Researcher: The target is small ribosomal subunit protein eS17 from a Candidatus Bathyarchaeota archaeon.

Target sequence: MGKVRTELVKRISLELMERYPEAFTDDFEENKRFLIELNLDISKRLRNRVAGYITRAVKRRKALEGEVEE

Starting minibinder sequence: NEMSLREYAEELRRIVSSKNPSKESVEEGVFYTKQLIKVAKREGKIDLAALGSAVKIQGESPLSKGNLTEKVLRKQMRNFRRLLRKLERALQ

Predicted structure:
């Protein structure tokens, strides 16, 4: 159950990041708001998990690109 | 009356060209972004409207938190510039 749901969250998250390549940030609340405004046909719980996954993915990408240098 | 997408592009271009972006620059940019989202949706420009929604949220977040350091202001100008480029492509 956890592994299957994790793979579903990942699949949805990656599809959204590909569809909206410039829309997501490293801020969970911003990403959650954007997903709400997309009006996706998914539960609030699943949407929040997707927002979390996307936020972590963006943070990893930024760390690799060096954009977190401060 | 209501401005065209071309007129919103002109306003965003002015905002992102500001030498010293401020809180007011972000507020004004968010205002125009909210308006352009409505027009973009009406004209069926769904990808533009989606990016507009994202950029609106990115501007509103630091405004509500009071977190308007120089770094945050410059990042928001980059966000508006990103929206402007997509808007200009839609206008050709």
């Amino acid at each position: 159950m956890g592994k299957v749901r994790t793979e579903l969250v990942k699949r949805i998250s990656l599809e959204l990041m590909e569809r909206y390549p410039e829309a997501f940030t490293d801020d969970f609340e911003e990403n959650k708001r954007f997903l709400i405004e997309l009006n996706l046909d998914i539960s609030k719980r699943l949407r929040n998990r997707v927002a979390g996954y996307i936020t972590r993915a963006v943070k990893r990408r930024k760390a690799l690109e060096g954009e977190v240098e401060e | 009356n209501e401005m065209s997408l071309r007129e919103y592009a002109e306003e965003l271009r002015r905002i992102v060209s500001s030498k010293n972006p401020s809180k007011e620059s972000v507020e004004e940019g968010v205002f125009y972004t909210k308006q352009l989202i409505k027009v973009a949706k009406r004209e069926g420009k769904i990808d533009l409207a989606a990016l507009g929604s994202a950029v609106k949220i990115q501007g509103e977040s630091p405004l509500s938190k009071g977190n308007l350091t120089e770094k945050v202001l410059r990042k928001q100008m980059r966000n508006f510039r990103r929206l402007l480029r997509k808007l200009e492509r839609a206008l050709q």

Modeller: Every structure and outcome here is a computed prediction, not a laboratory measurement.

Researcher: The first round makes Val55→Met and Lys71→Phe in the binder. Val55, on helix 3, has no stable target contact, while Lys71, on helix 4, forms a salt bridge with target Glu70. What happens?

Modeller: The pair comes out ahead in the prediction and becomes the template for further substitutions. Met55 grazes target Glu22, and Phe71 rests against target Glu69. The new packing may help, but neither substitution can be credited alone.

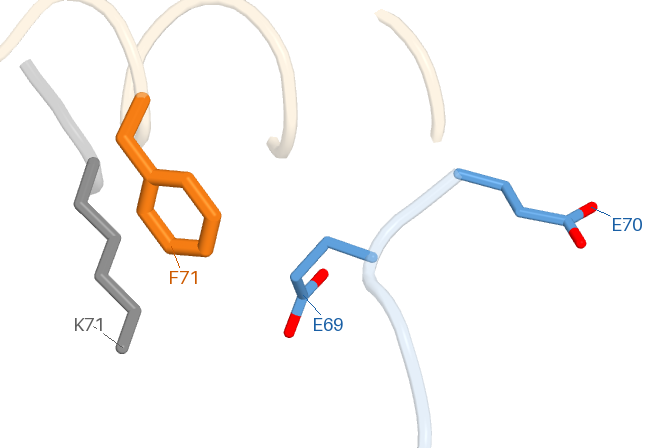
Lys71→Phe beside target Glu69 and Glu70, with the old side chain gray, the new one orange and target residues blue. Dashes in these pictures mark polar contacts in a single prediction; the text follows the consensus of the predictions, so the two can differ.

Researcher: What about Ile57→Val, Gln58→Met and Arg82→Lys? Ile57 lies against target Glu30, Arg33, Phe34 and Glu37. Gln58 hydrogen-bonds to the target's Ala23 backbone and touches its Thr25, and Arg82 meets its Glu22.

Modeller: Predicted binding is greatly reduced. No reliable bound arrangement emerges, so lost packing at 57 and a lost hydrogen bond at 58 are only plausible causes.

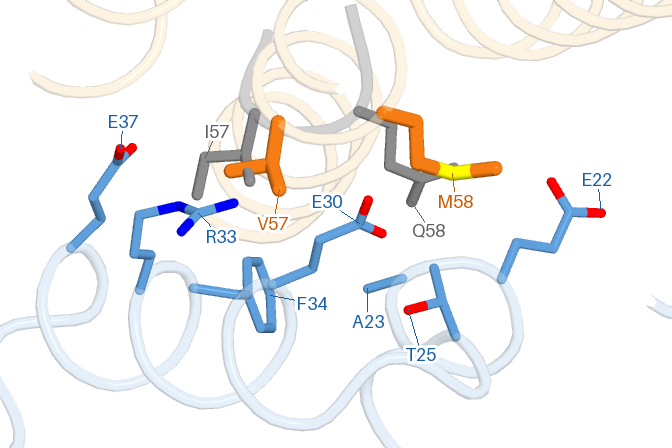
Ile57→Val and Gln58→Met near target Ala23, Thr25, Glu30 and Phe34.

Researcher: And Asp47→Glu with Gln58→Arg? Asp47, on helix 3, makes a salt bridge with target Arg19, and Gln58 bonds to the target backbone.

Modeller: This is expected to be a weaker binder. Glu47 keeps the bridge and Arg58 bonds to the backbone of target Glu22 and Ala23, but binder Arg82 leaves Glu22. The longer arginine may disturb its neighbours.

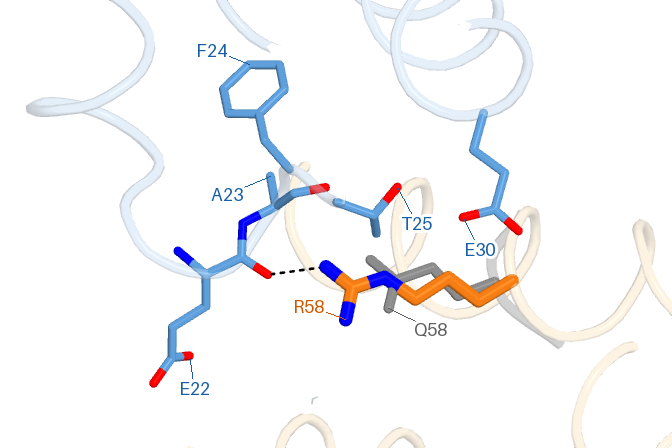
Gln58→Arg beside target Glu22, Ala23 and Thr25.

Researcher: How do Ala50→Phe and Arg78→Thr fare? Ala50 sits against target Tyr20 and Phe34. Arg78, on helix 4, pairs with target Glu69 and bonds to the target's Glu70 backbone.

Modeller: They come out far behind in the prediction. Phe50 meets target Tyr20 and Leu38, Thr78 has no lasting contact, and the binder shifts, taking its Ser53 off target Phe34. The ring probably needs more room than this spot offers.

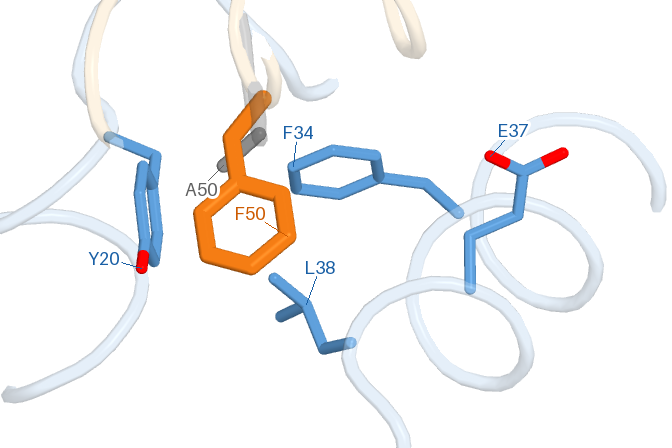
Ala50→Phe among target Tyr20, Phe34 and Leu38.

Researcher: Suppose Asp47→Glu comes with Arg78→Ile, changing the partners of target Arg19 and Glu69?

Modeller: Predicted binding is essentially unchanged, so the template stays. Glu47 keeps its bridge, while Ile78 loses touch with the target. Both positions seem tolerant, which points to Arg58 and Phe50 as the likelier problems in the previous two rounds.

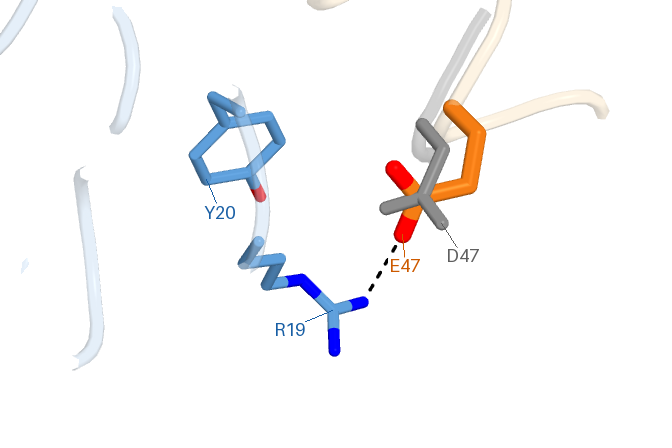
Asp47→Glu beside target Arg19 and Tyr20.

Researcher: Take Ser53→Ile, Phe71→Lys and Arg82→Tyr. Ser53 touches target Phe34 and Glu37, hydrogen-bonding to the latter. Phe71 lies on target Glu69, and Arg82 on target Glu22.

Modeller: Together they are predicted to strengthen binding, and this becomes the template. Ile53 rests on target Phe34 and Glu37, Tyr82 stays on target Glu22, and the restored Lys71 has no stable contact. Binder Asp47 also gains a hydrogen bond to target Tyr20. Isoleucine may cover the Phe34 ring better than serine, though its effect isn't isolated.

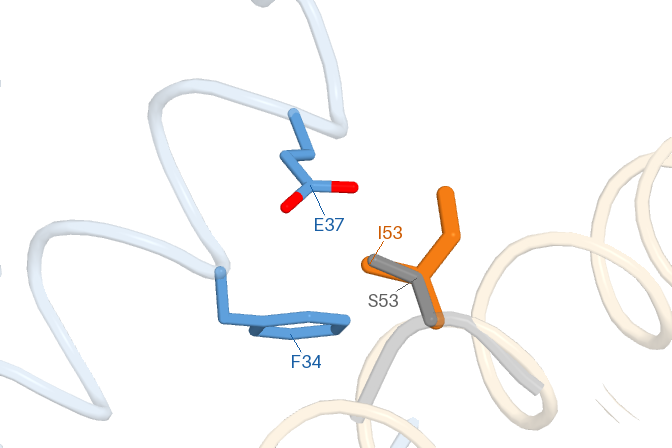
Ser53→Ile beside target Phe34 and Glu37.

Researcher: What of Ala50→Leu and Ala54→Glu? Ala50 now touches target Tyr20, and Ala54 nestles against target Ala23 and Phe34.

Modeller: The variant is expected to be a much weaker binder, and its placement is uncertain. Both side chains grow where the helix lies close to the target, and Glu54 would bring charge to a nonpolar patch.

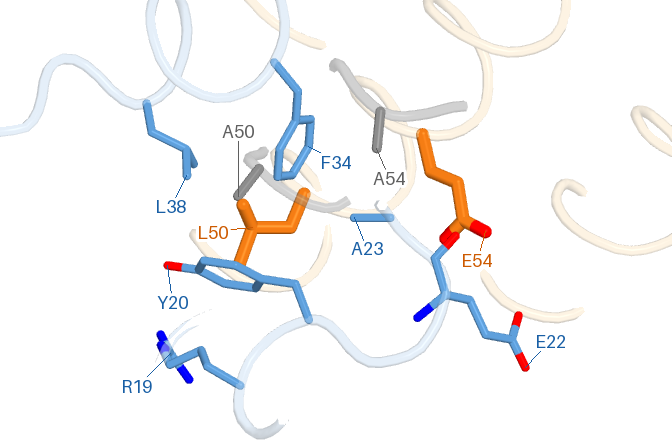
Ala50→Leu and Ala54→Glu near target Tyr20, Ala23 and Phe34.

Researcher: And Ala50→Ile with Glu60→Asp? Ala50 meets target Tyr20, while Glu60, farther along helix 3, forms a salt bridge with target Arg33.

Modeller: Predicted binding is reduced. Ile50 reaches target Tyr20, Phe34 and Leu38, but Asp60 loses the bridge, presumably because it is shorter. The extra packing either fails to compensate or is itself crowding.

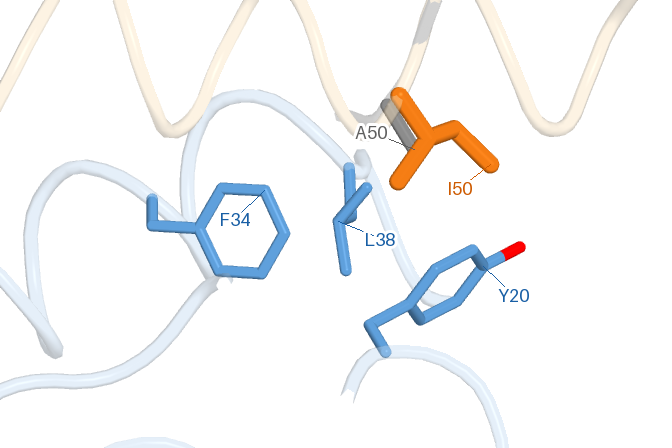
Ala50→Ile among target Tyr20, Phe34 and Leu38.

Researcher: Consider Ala50→Gly, Lys56→Arg and Glu60→Arg. Ala50 touches target Tyr20, Lys56 pairs with target Glu37 near the target's positive Arg33, and Glu60 pairs with that arginine.

Modeller: These are predicted to weaken binding sharply, leaving no dependable contacts to read. Arg60 could repel target Arg33, and glycine could both remove packing and loosen the helix.

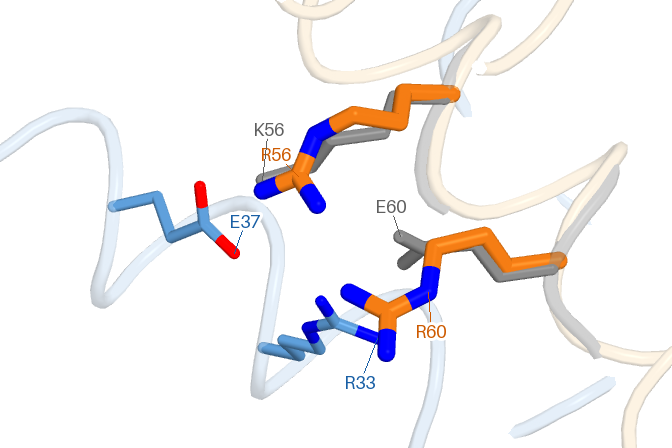
Lys56→Arg and Glu60→Arg laid onto the template's pose, near target Arg33 and Glu37.

Researcher: What do Ser61→His and Lys65→His do? Ser61 hydrogen-bonds to target Glu30, and Lys65 forms a salt bridge with target Asp27.

Modeller: The design comes out behind in the prediction. His61 keeps the hydrogen bond, but His65 no longer holds the target. Histidine is shorter than lysine and mostly neutral, so the missing bridge is a likely cost.

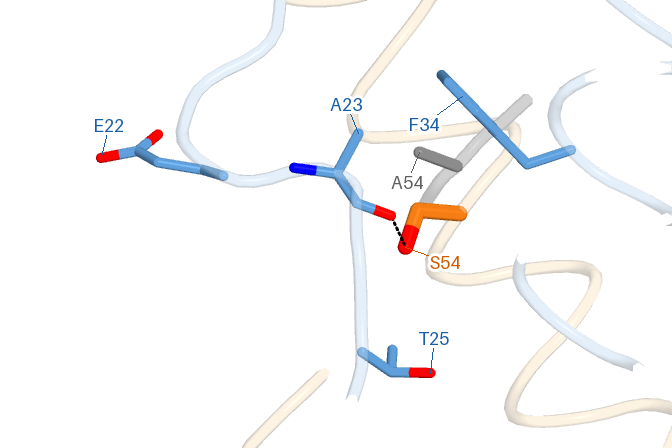
Ala54→Ser beside target Ala23 and Phe34.

Researcher: Before that histidine pair, the order of rounds has Ala54→Ser with Glu60→Asp, on the same template. Ala54 lies against target Ala23 and Phe34, and Glu60 pairs with target Arg33. How does that go?

Modeller: Predicted binding falls steeply. Ser54 bonds to the target's Ala23 backbone, while binder Gln58 loses its bond there. Asp60 loses its bridge, and binder Asp47 leaves target Tyr20. Since the other Asp60 variant suffers less, even a hydroxyl at 54 appears disruptive, perhaps by competing with Gln58. The subsequent Ser61→His and Lys65→His round is the milder loss, and neither is carried forward.

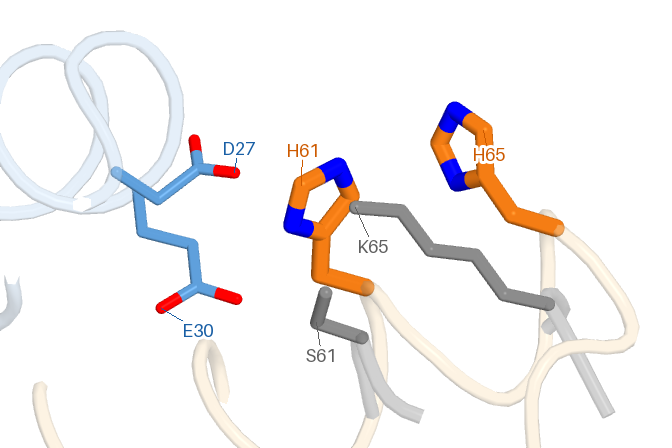
Ser61→His and Lys65→His near target Asp27 and Glu30.

Researcher: Next come Ile53→Ala, Gln58→Pro and Tyr82→Lys. Ile53 covers target Phe34 and Glu37, Gln58 bonds to the backbone of target Glu22 and Ala23, and Tyr82 rests on that Glu22.

Modeller: A far weaker binder is expected, with no trustworthy placement. Proline cannot donate glutamine's hydrogen bonds and may distort helix 3, while alanine offers less surface for packing.

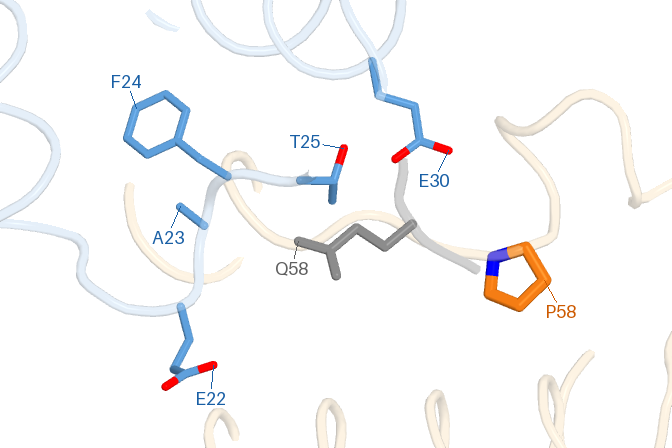
Gln58→Pro laid onto the template's pose, near target Glu22, Ala23 and Thr25.

Researcher: How about Ala50→Leu, at the contact with target Tyr20, plus Lys56→Asp, at the salt bridge with target Glu37?

Modeller: That lands far behind in the prediction, and the complex is unresolved. Aspartate would face another negative charge, and leucine may be too bulky, but their shares can't be separated.

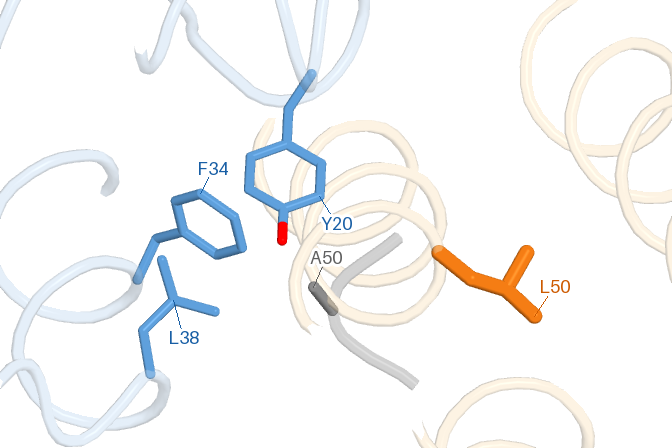
Ala50→Leu laid onto the template's pose, near target Tyr20, Phe34 and Leu38.

Researcher: And Glu60→Ile with Ser61→Met? Glu60 pairs with target Arg33, and Ser61 bonds to target Glu30.

Modeller: The pair is predicted to weaken binding greatly. The binder has no well-defined position, but nonpolar side chains would plausibly deprive these charged target residues of polar partners.

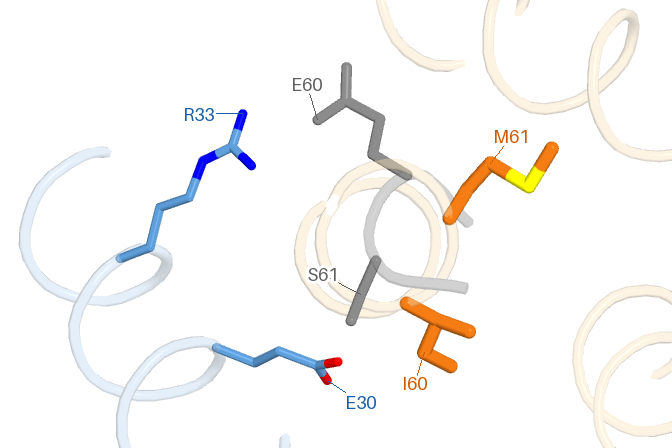
Glu60→Ile and Ser61→Met laid onto the template's pose, near target Glu30 and Arg33.

Researcher: What follows from Ala54→Leu and Lys56→Phe? Ala54 sits on target Ala23 and Phe34, and Lys56 pairs with target Glu37.

Modeller: Predicted binding is much reduced, and the new contacts can't be assigned. Leucine probably overfills the space at 54, and phenylalanine cannot form a salt bridge.

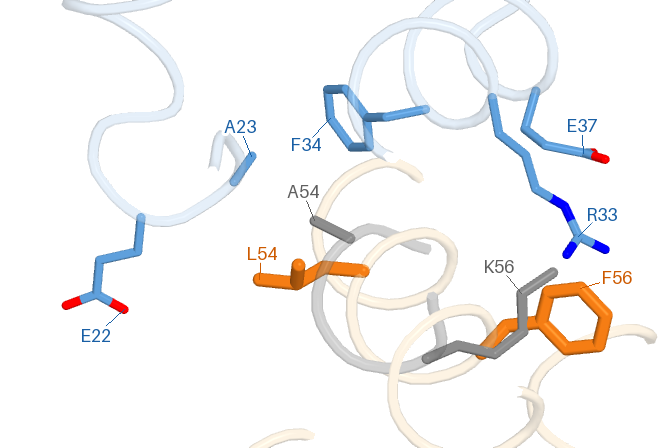
Ala54→Leu and Lys56→Phe near target Ala23, Phe34 and Glu37.

Researcher: What about Glu10→Asp on helix 1 and Leu51→Phe on helix 3? Neither old residue consistently touches the target in this template.

Modeller: Predicted binding is improved, making this the new template. Phe51 lies against target Tyr20 and Pro21, and binder Tyr82 gains a hydrogen bond to that proline's backbone. Asp10 stays out of contact, so Phe51 is the likelier contributor, since aromatic rings pack well against tyrosine and proline.

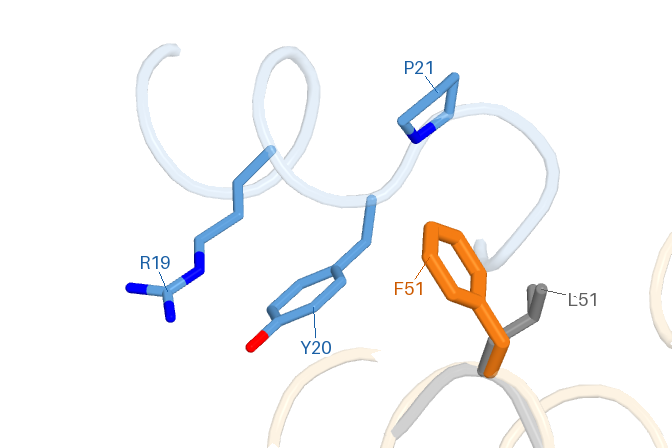
Leu51→Phe beside target Arg19, Tyr20 and Pro21.

Researcher: Take Ala50→Ile, Lys56→Tyr and Tyr82→Lys. Ala50 touches target Tyr20, Lys56 pairs with target Glu37, and Tyr82 holds target Pro21 and Glu22.

Modeller: This is expected to bind more weakly. Ile50 again adds target Phe34 and Leu38, and Lys82 forms a salt bridge with target Glu22. However, Tyr56 only brushes target Arg33, and binder Asp47 loses target Arg19 and Tyr20. Those losses seem to outweigh the gains.

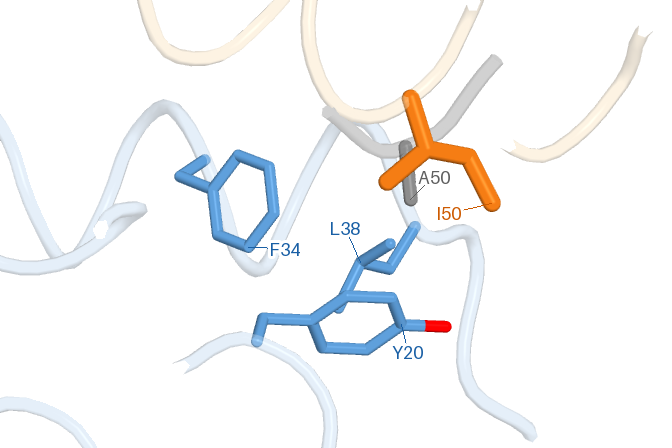
Ala50→Ile near target Tyr20, Phe34 and Leu38.

Researcher: And Ile57→Glu with Ser61→His? Ile57 lies against target Glu30, Arg33 and Phe34, and Ser61 bonds to that Glu30.

Modeller: They come out far behind in the prediction, without a credible bound arrangement. His61 keeps its bond in an earlier round, so the likelier cause is Glu57, which would put a negative charge beside target Phe34 and Glu30.

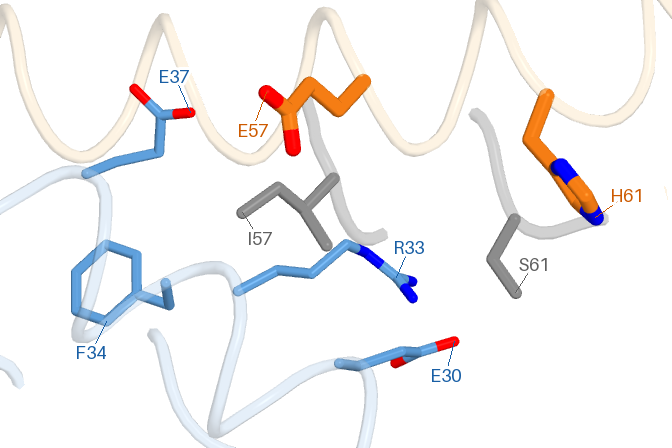
Ile57→Glu and Ser61→His near target Glu30, Arg33 and Phe34.

Researcher: Which design is best overall?

Modeller: The one carrying Glu10→Asp, Leu51→Phe, Ser53→Ile, Val55→Met and Arg82→Tyr, with position 71 back to lysine. It is predicted to bind far better than the starting design, through a confidently modelled interface.

Final sequence: NEMSLREYADELRRIVSSKNPSKESVEEGVFYTKQLIKVAKREGKIDLAAFGIAMKIQGESPLSKGNLTEKVLRKQMRNFRYLLRKLERALQ

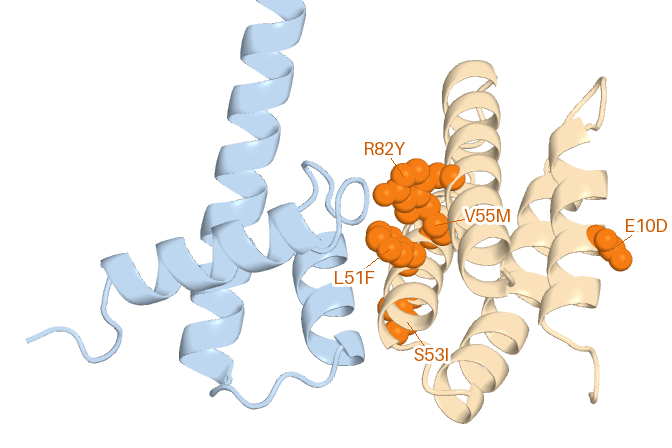
The final complex, with the target pale blue, the binder pale orange and side chains that differ from the start as orange spheres.

Researcher: What does this target want from a binder?

Modeller: The predictions favor a close-fitting helix 3 with a nonpolar centre. Binder Ala50 and Ala54 stay small against target Tyr20, Ala23 and Phe34, while Ile53 and Ile57 cover that phenylalanine. Aromatic Phe51 and Tyr82 meet the target loop from Tyr20 to Glu22, although each arrives alongside other substitutions.

Around this centre, the favored binder residues are polar: Asp47 or glutamate for target Arg19, Lys56 for target Glu37, Gln58 for the loop backbone, Ser61 for target Glu30 and Lys65 for target Asp27. Glu60 also seems worth keeping, though its bridge to target Arg33 is absent from the final model.

The predictions disfavor variants that replace either alanine, shrink or charge Ile57, replace Gln58, or reverse the charges at 56 and 60. Because these substitutions come in groups, each position's preference remains an inference.